A single leucine on a target helix touches four side chains of the starting nanobody (VHH). The target is the CRISPR-associated protein Cas8c/Csd1, subtype I-C/Dvulg, from Lachnospiraceae, possibly just one domain of it. All structures and effects on binding here are computed, not measured.

Target sequence: MSLNEESRNRDYLYGRLLAMADRIEYRTFDRDEDGKRVTNAKRYMNAFAQHPYQTWKVLEERIQPYLQKLDIKERNSYNKTLDEIYELFDEKEFTNNDRLEGLYLLGYHSQSYELKYRPKKAEEEKE

Starting nanobody: QVQLQESGGGLVQAGGSLRLSCAASGNSISDDIMGWYRQAPGKEREFVAAIDGLGITAYADSVKGRFTISRDNAKNTVYLQMNSLKPEDTAVYYCASIYSDYWGQGTQVTVSS

Predicted starting complex, target first:
């Protein structure tokens, strides 16, 4: 399923944010840590689904040190994507802390898939 | 570390039903986002359904109302109930632990006219 970069749905957008938080932290793991370490996004996933605004404030703060560990090109790319997601939110919907519904899973999956399995797409765009 | 094994694929006539199973071993999947994907020959792998640790589900538009994802945490297993199958549903179906990035080997589903 392709990432819908135009969706303004709150739940879809929060799903995208969860995927971003997971990826940013995961990208700082050493190879020998893979499979042994759990990101903050995974640790708080259930709380995020139940209280997205409050949980995002925690996650957003916790990913900052990991962003600083990344090389400048990767960091700028993630910050650009985060800014694009924030721009799609309506302010009232961003602060709406009600439980997420199924579209957050689509947002998470689509954003996560783009980040993990589309390095070929990124390479094609550079060519 | 999680190993995923799909089963339940096969040949079925249009309008029929199949139930796919994805048995996980190594670690519990009860807190993971689990999903089903499918890939037809010459096409990109596409999302079918997902379920999170709280039981929240999502479906691709093409399968809504016909497919149901579910989980049995005691068996560490995820299911895809596929009803009202169409020839367009013909594909290799993959189970994935989306959050932990583990994939099964796939099971073939073939829907004949």
């Amino acid at each position: 399923m392709s990432l819908n970069e135009e969706s303004r749905n709150r739940d879809y957008l929060y799903g995208r944010l969860l995927a971003m938080a997971d990826r940013i932290e995961y990208r700082t793991f050493d190879r020998d840590e893979d499979g042994k370490r759990v990101t903050n996004a995974k640790r708080y996933m259930n709380a995020f689904a139940q209280h997205p605004y409050q949980t995002w404030k925690v996650l957003e703060e916790r990913i900052q040190p990991y962003l600083q560990k990344l090389d400048i090109k990767e960091r700028n790319s993630y910050n650009k994507t985060l800014d694009e997601i924030y721009e799609l939110f309506d302010e009232k919907e961003f602060t709406n802390n009600d439980r997420l519904e199924g579209l957050y899973l689509l947002g998470y999956h689509s954003q996560s898939y783009e980040l993990k399995y589309r390095p070929k797409k990124a390479e094609e765009e550079k060519e | 570390q999680v190993q995923l094994q799909e089963s339940g694929g096969g040949l079925v006539q249009a309008g029929g039903s199949l139930r796919l199973s994805c048995a996980a071993s190594g670690n519990s999947i009860s807190d993971d986002i689990m999903g089903w994907y499918r890939q037809a020959p010459g096409k990109e792998r596409e999302f079918v359904a997902a379920i999170d640790g709280l039981g929240i589900t999502a479906y691709a538009d093409s399968v809504k109302g016909r497919f149901t994802i579910s989980r049995d945490n005691a068996k560490n297993t995820v299911y895809l109930q596929m009803n009202s199958l169409k020839p367009e549903d013909t594909a290799v179906y993959y189970c994935a632990s989306i959050y932990s990035d583990y994939w099964g080997q796939g099971t073939q589903v073939t829907v004949s006219s």

Numbering runs sequentially along each chain. Every change is made in the nanobody and compared with the working design, the best so far.

CDR2 residue G53 grazes the target's N46. What does G53H do? The modelled interface deteriorates sharply, and the mutant cannot be placed reliably on the target. A histidine ring probably needs more room than this spot offers.

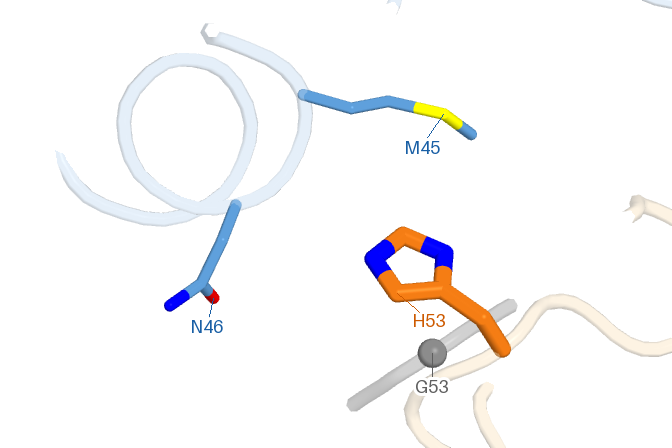
G53H beside target M45 and N46, with the old side chain gray, the new one orange and target residues blue. These views use one predicted model apiece and draw its polar contacts as dashes; a bond that most other predictions lack is treated as absent in the text.

How does Y59K fare, replacing a CDR2 tyrosine that brushes target L106? Predicted binding is reduced. The lysine finds no lasting partner, and binder Y99 loses its hydrogen bond to the backbone of target K42. The tyrosine may help support the binding face.

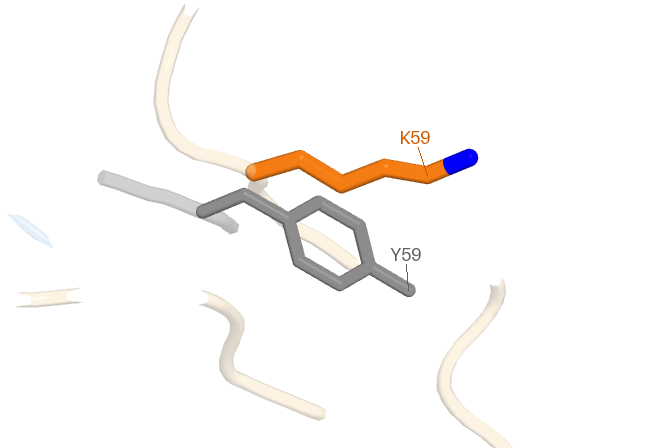
Y59K, with no target residue near enough to draw.

D52 in CDR2 hydrogen-bonds to target Y104 and rests against Y104 and L105. What follows from D52P? It is predicted to impair binding severely, leaving no dependable docked arrangement. Proline cannot make that side-chain bond and may also distort the loop.

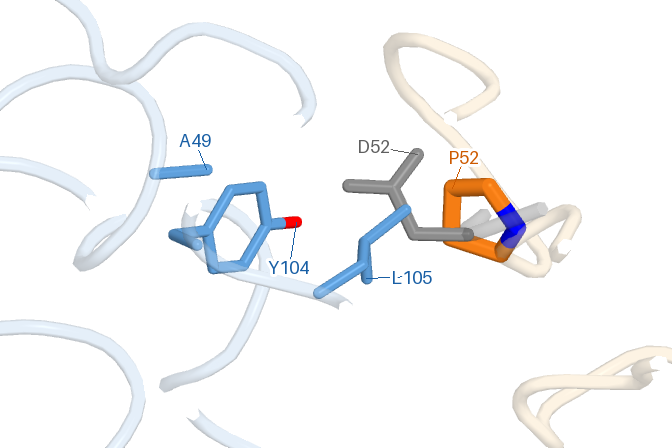
D52P with target A49, Y104 and L105.

What about I56Y, where the CDR2 isoleucine lies against target E101 and Y104? The mutant is predicted to bind far more weakly. Its position on the target becomes uncertain, perhaps because the ring is too bulky.

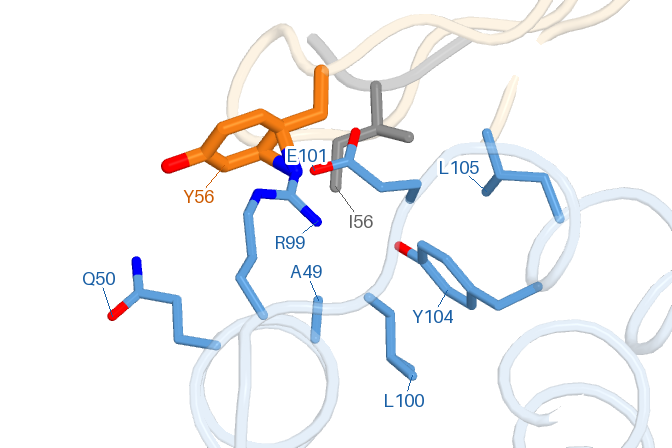
I56Y among target R99, E101, Y104 and their neighbours.

L54, also in CDR2, leans on target N46 and Q50. What is the effect of L54Y? The modelled interface deteriorates. Tyrosine keeps both contacts, but binder Y99 leaves target Y108, hinting that the larger ring shifts how the nanobody sits.

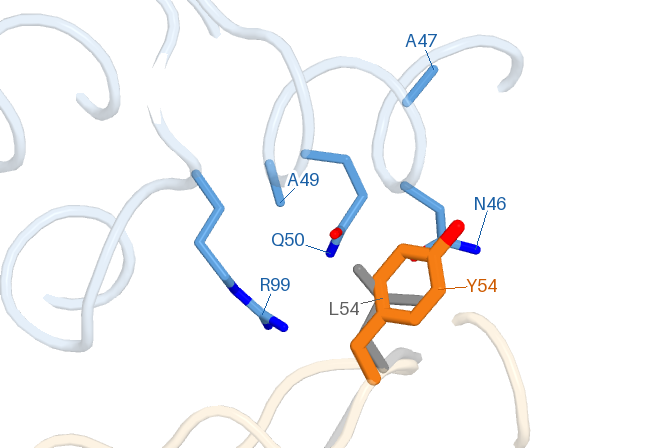
L54Y near target N46, A49, Q50 and R99.

What if I56K puts a positive charge in place of the isoleucine touching target E101 and Y104? Predicted binding is greatly reduced, and no trustworthy complex emerges. Lysine could in principle pair with E101, but its length, or the charge of nearby target R99, may count against it.

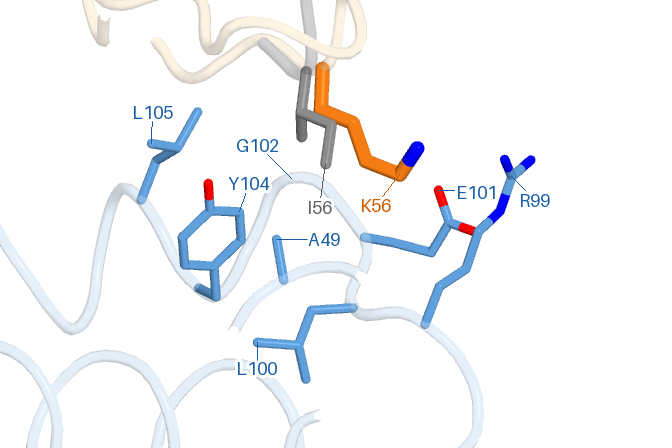
I56K with target R99, E101 and Y104 among the surrounding residues.

And I56N, at that same contact with target E101 and Y104? This change is predicted to improve binding and enters the working design. Asparagine stays against E101 and hydrogen-bonds to target R99, although binder I33, Y99 and D101 each lose a contact. A compact, neutral, polar side chain seems to suit this target loop.

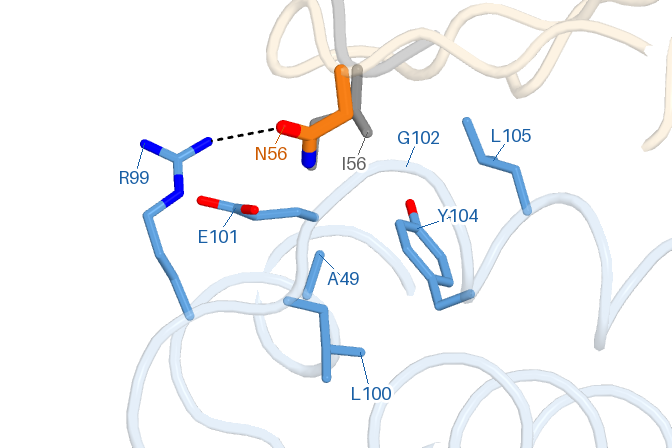
I56N beside the target's R99 to G102 stretch and Y104.

How does G53S compare with the glycine that skims target N46? The modelled interface improves, and serine is carried forward. Its small hydroxyl group bonds to N46, a likely source of the gain. Binder L54 leaves N46, but further hydrogen bonds join the binder's D31 backbone to N46, binder E44 to target Y113, and binder N56 to the target's L100 backbone.

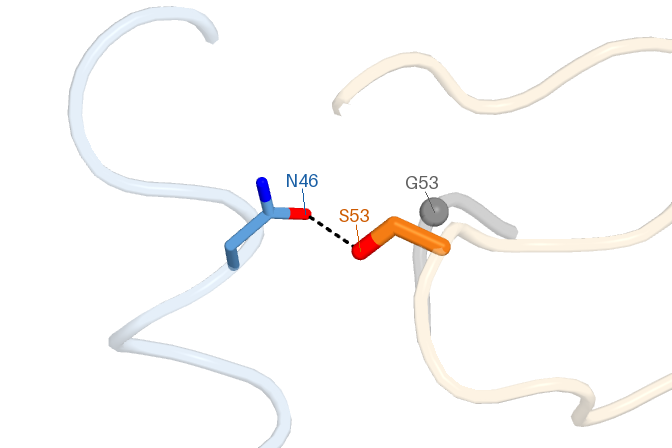
G53S next to target N46.

In CDR1, I33 nestles against target M45 and L105. What does I33F bring? Predicted binding falls steeply. The ring keeps both partners and reaches target Y104, yet the binder's D31–N46 bond to the target disappears, as do contacts from binder A50 and Y99. The extra bulk may wedge the surfaces apart.

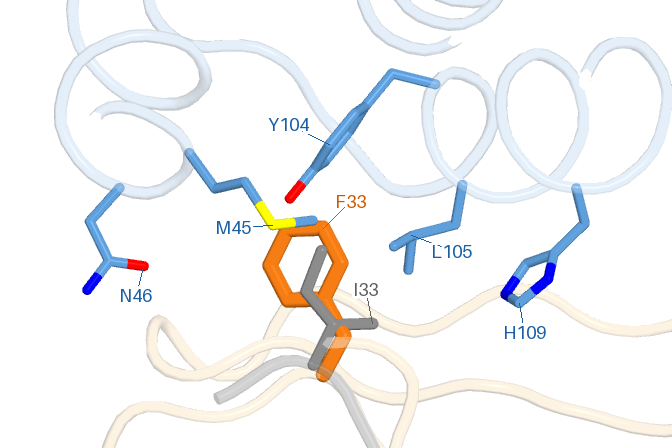
I33F with target M45, N46, Y104, L105 and H109.

Its neighbour D32 only just reaches target M45. What happens with D32M? The mutant is predicted to bind more weakly. Methionine makes no consistent contact, and binder Y99 loses target V38. A hydrophobic side chain apparently gains nothing here.

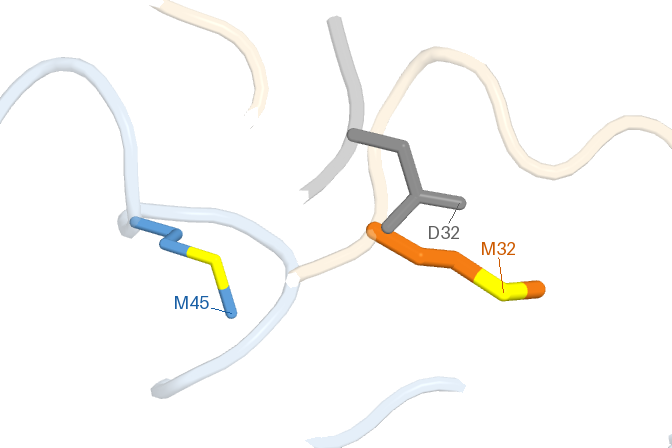
D32M near target M45.

A58 in CDR2 sits against target L105 and L106. How does A58V turn out? The modelled interface deteriorates badly. Valine trades L106 for target G102, and although other contacts appear, binder D31 and E44 lose their hydrogen bonds. A branched side chain probably cannot lie as close to the helix.

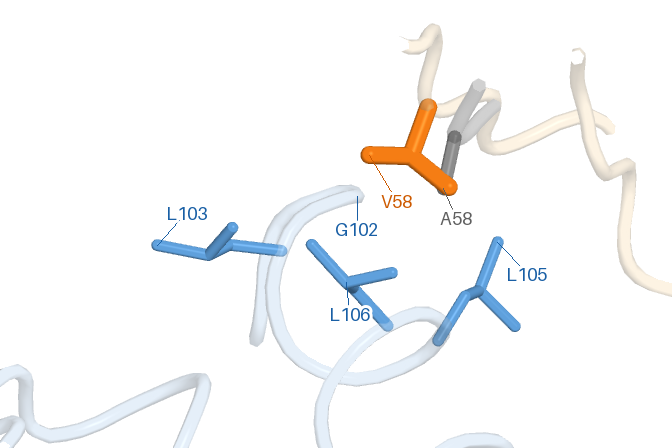
A58V against target G102, L103, L105 and L106.

CDR3 residue I98 touches target Y108 and H109, and its backbone bonds to target K42. What does I98H do to the interface? It is predicted to impair binding. Only the H109 contact survives, suggesting that isoleucine's nonpolar shape fits these two rings better.

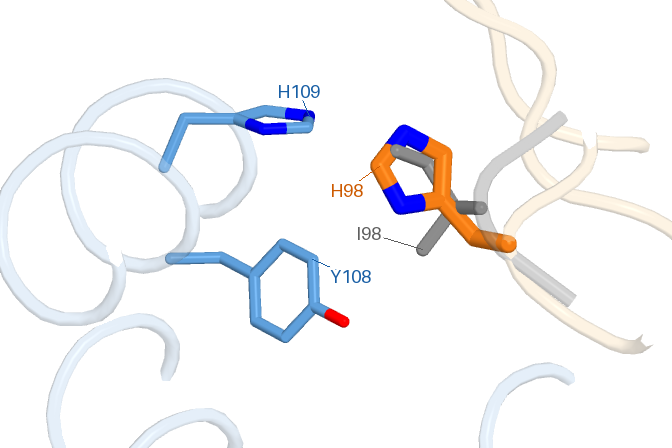
I98H with target Y108 and H109.

What comes of T57A, given that this CDR2 threonine makes only glancing contact with target G102 and L105? Predicted binding is much reduced. Alanine keeps those light contacts, but binder N56 loses its bond to the target's L100 backbone. The missing hydroxyl may have steadied the loop.

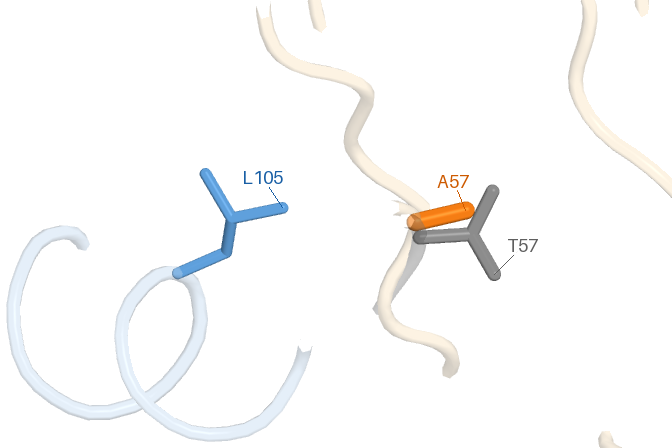
T57A near target L105.

S53 now hydrogen-bonds to target N46. Where does S53N lead? The mutant is predicted to bind much more weakly. Asparagine merely brushes target M45 and N46, and binder A50, D52 and Y99 each lose a contact. Like histidine, it is probably too large.

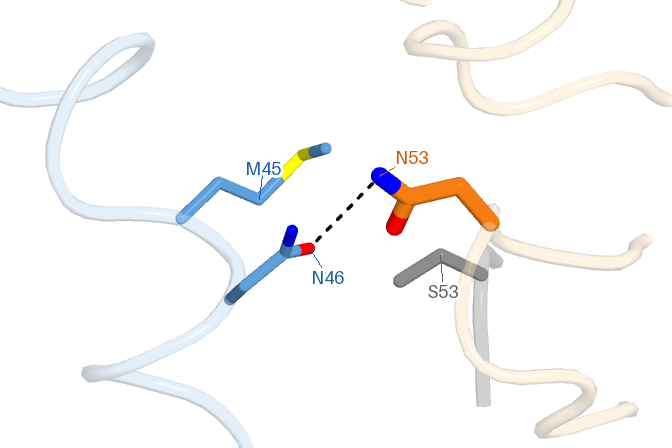
S53N with target M45 and N46.

In the working design, A50 of CDR2 rests on target H109. How does A50S perform? Predicted binding is improved, and the change is kept. Serine preserves the contact and adds a hydrogen bond to H109, apparently supplying a polar partner for the ring at little cost in space.

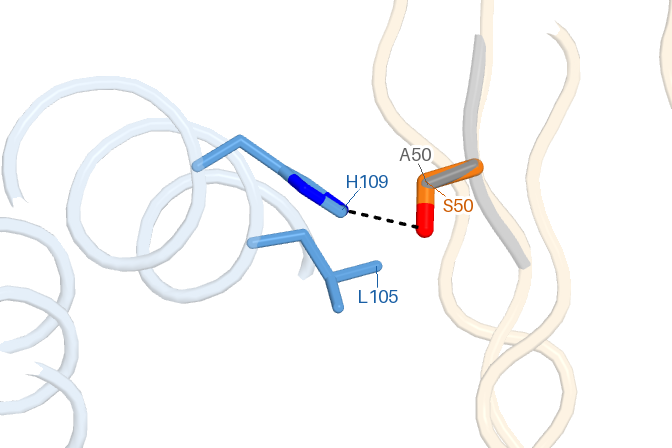
A50S with target L105 and H109.

What does A58T make of the alanine's contact with target L105 and L106? It is predicted to impair binding heavily, and the nanobody has no reliable placement. Threonine branches just as valine does, which again points to a shortage of room.

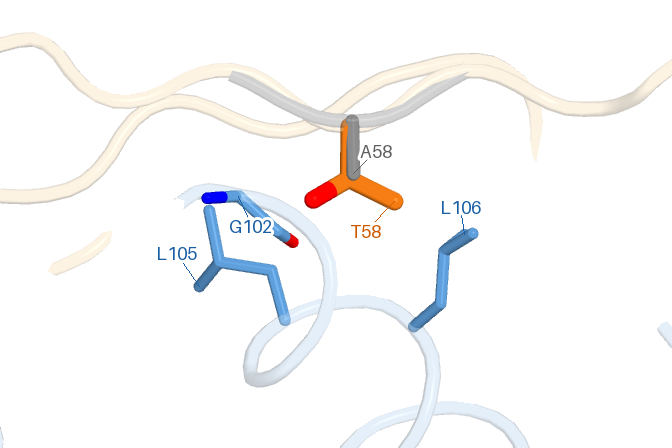
A58T laid onto the earlier design's pose, with target G102, L105 and L106.

S53T adds a methyl group to the serine bonded to target N46. What is the result? The modelled interface deteriorates markedly. Threonine still bonds to N46, but the backbone of binder D31 no longer does. Even one methyl group seems to crowd this spot.

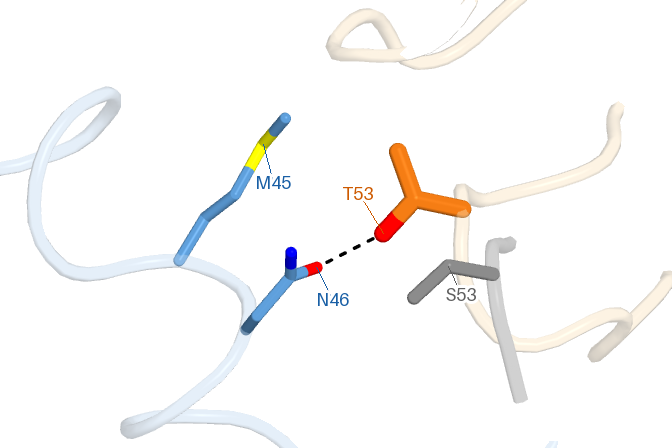
S53T beside target M45 and N46.

How about T57S, which removes a methyl group from the threonine grazing target G102 and L105? Predicted binding is essentially unchanged, so the working design keeps threonine. The light contacts persist, and the backbone of binder L54 gains a bond to target R99. Taken with the alanine mutant, this suggests that the hydroxyl matters more than the methyl.

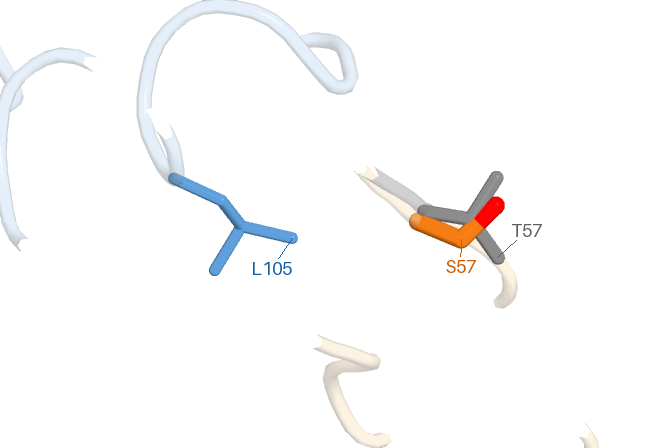
T57S near target L105.

The best design overall combines I56N, G53S and A50S. Its interface is modelled with confidence, and it is predicted to bind far more tightly than the starting nanobody.

Final nanobody: QVQLQESGGGLVQAGGSLRLSCAASGNSISDDIMGWYRQAPGKEREFVASIDSLGNTAYADSVKGRFTISRDNAKNTVYLQMNSLKPEDTAVYYCASIYSDYWGQGTQVTVSS

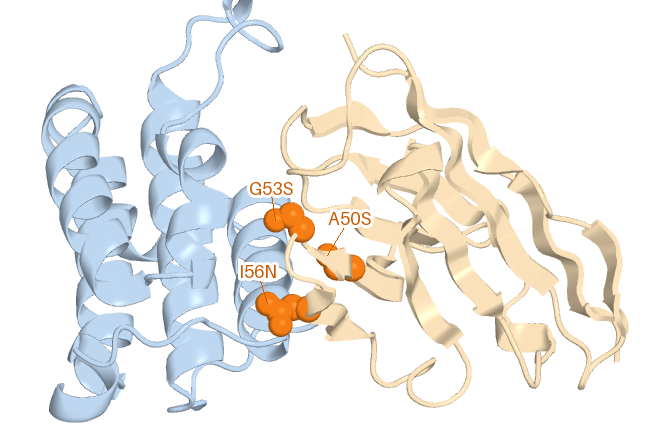
The whole final complex, with the target pale blue, the binder pale orange and side chains that differ from the start as orange spheres.

For this target, the predictions favor a close-fitting nonpolar core with small hydrogen-bonding groups around it. The core uses binder I33 on target M45 and L105, A58 on target L105 and L106, and I98 on target Y108 and H109. Binder L54 covers target A49, Q50 and R99. Among the untested positions, binder Y99 meets target V38, K42 and M45, while framework F47 meets target M1 and H109.

The favored polar partners are serine at binder position 50 for target H109, aspartate at 52 for target Y104, serine at 53 for target N46, and asparagine at 56 for the target's L100 backbone. The binder's framework adds a hydrogen bond from Y37 to target H109, and its E44 bonds to target Y113 and forms a salt bridge with target R118. A hydroxyl at binder position 57 is also preferred, as are the original D32 and Y59, despite their scant contact.

The predictions argue mainly against added bulk in the binder: aromatic rings at 33, 54, 56 or 98, lysine at 56, branching at 58, and anything larger than serine at 53. Proline at 52 is also best avoided.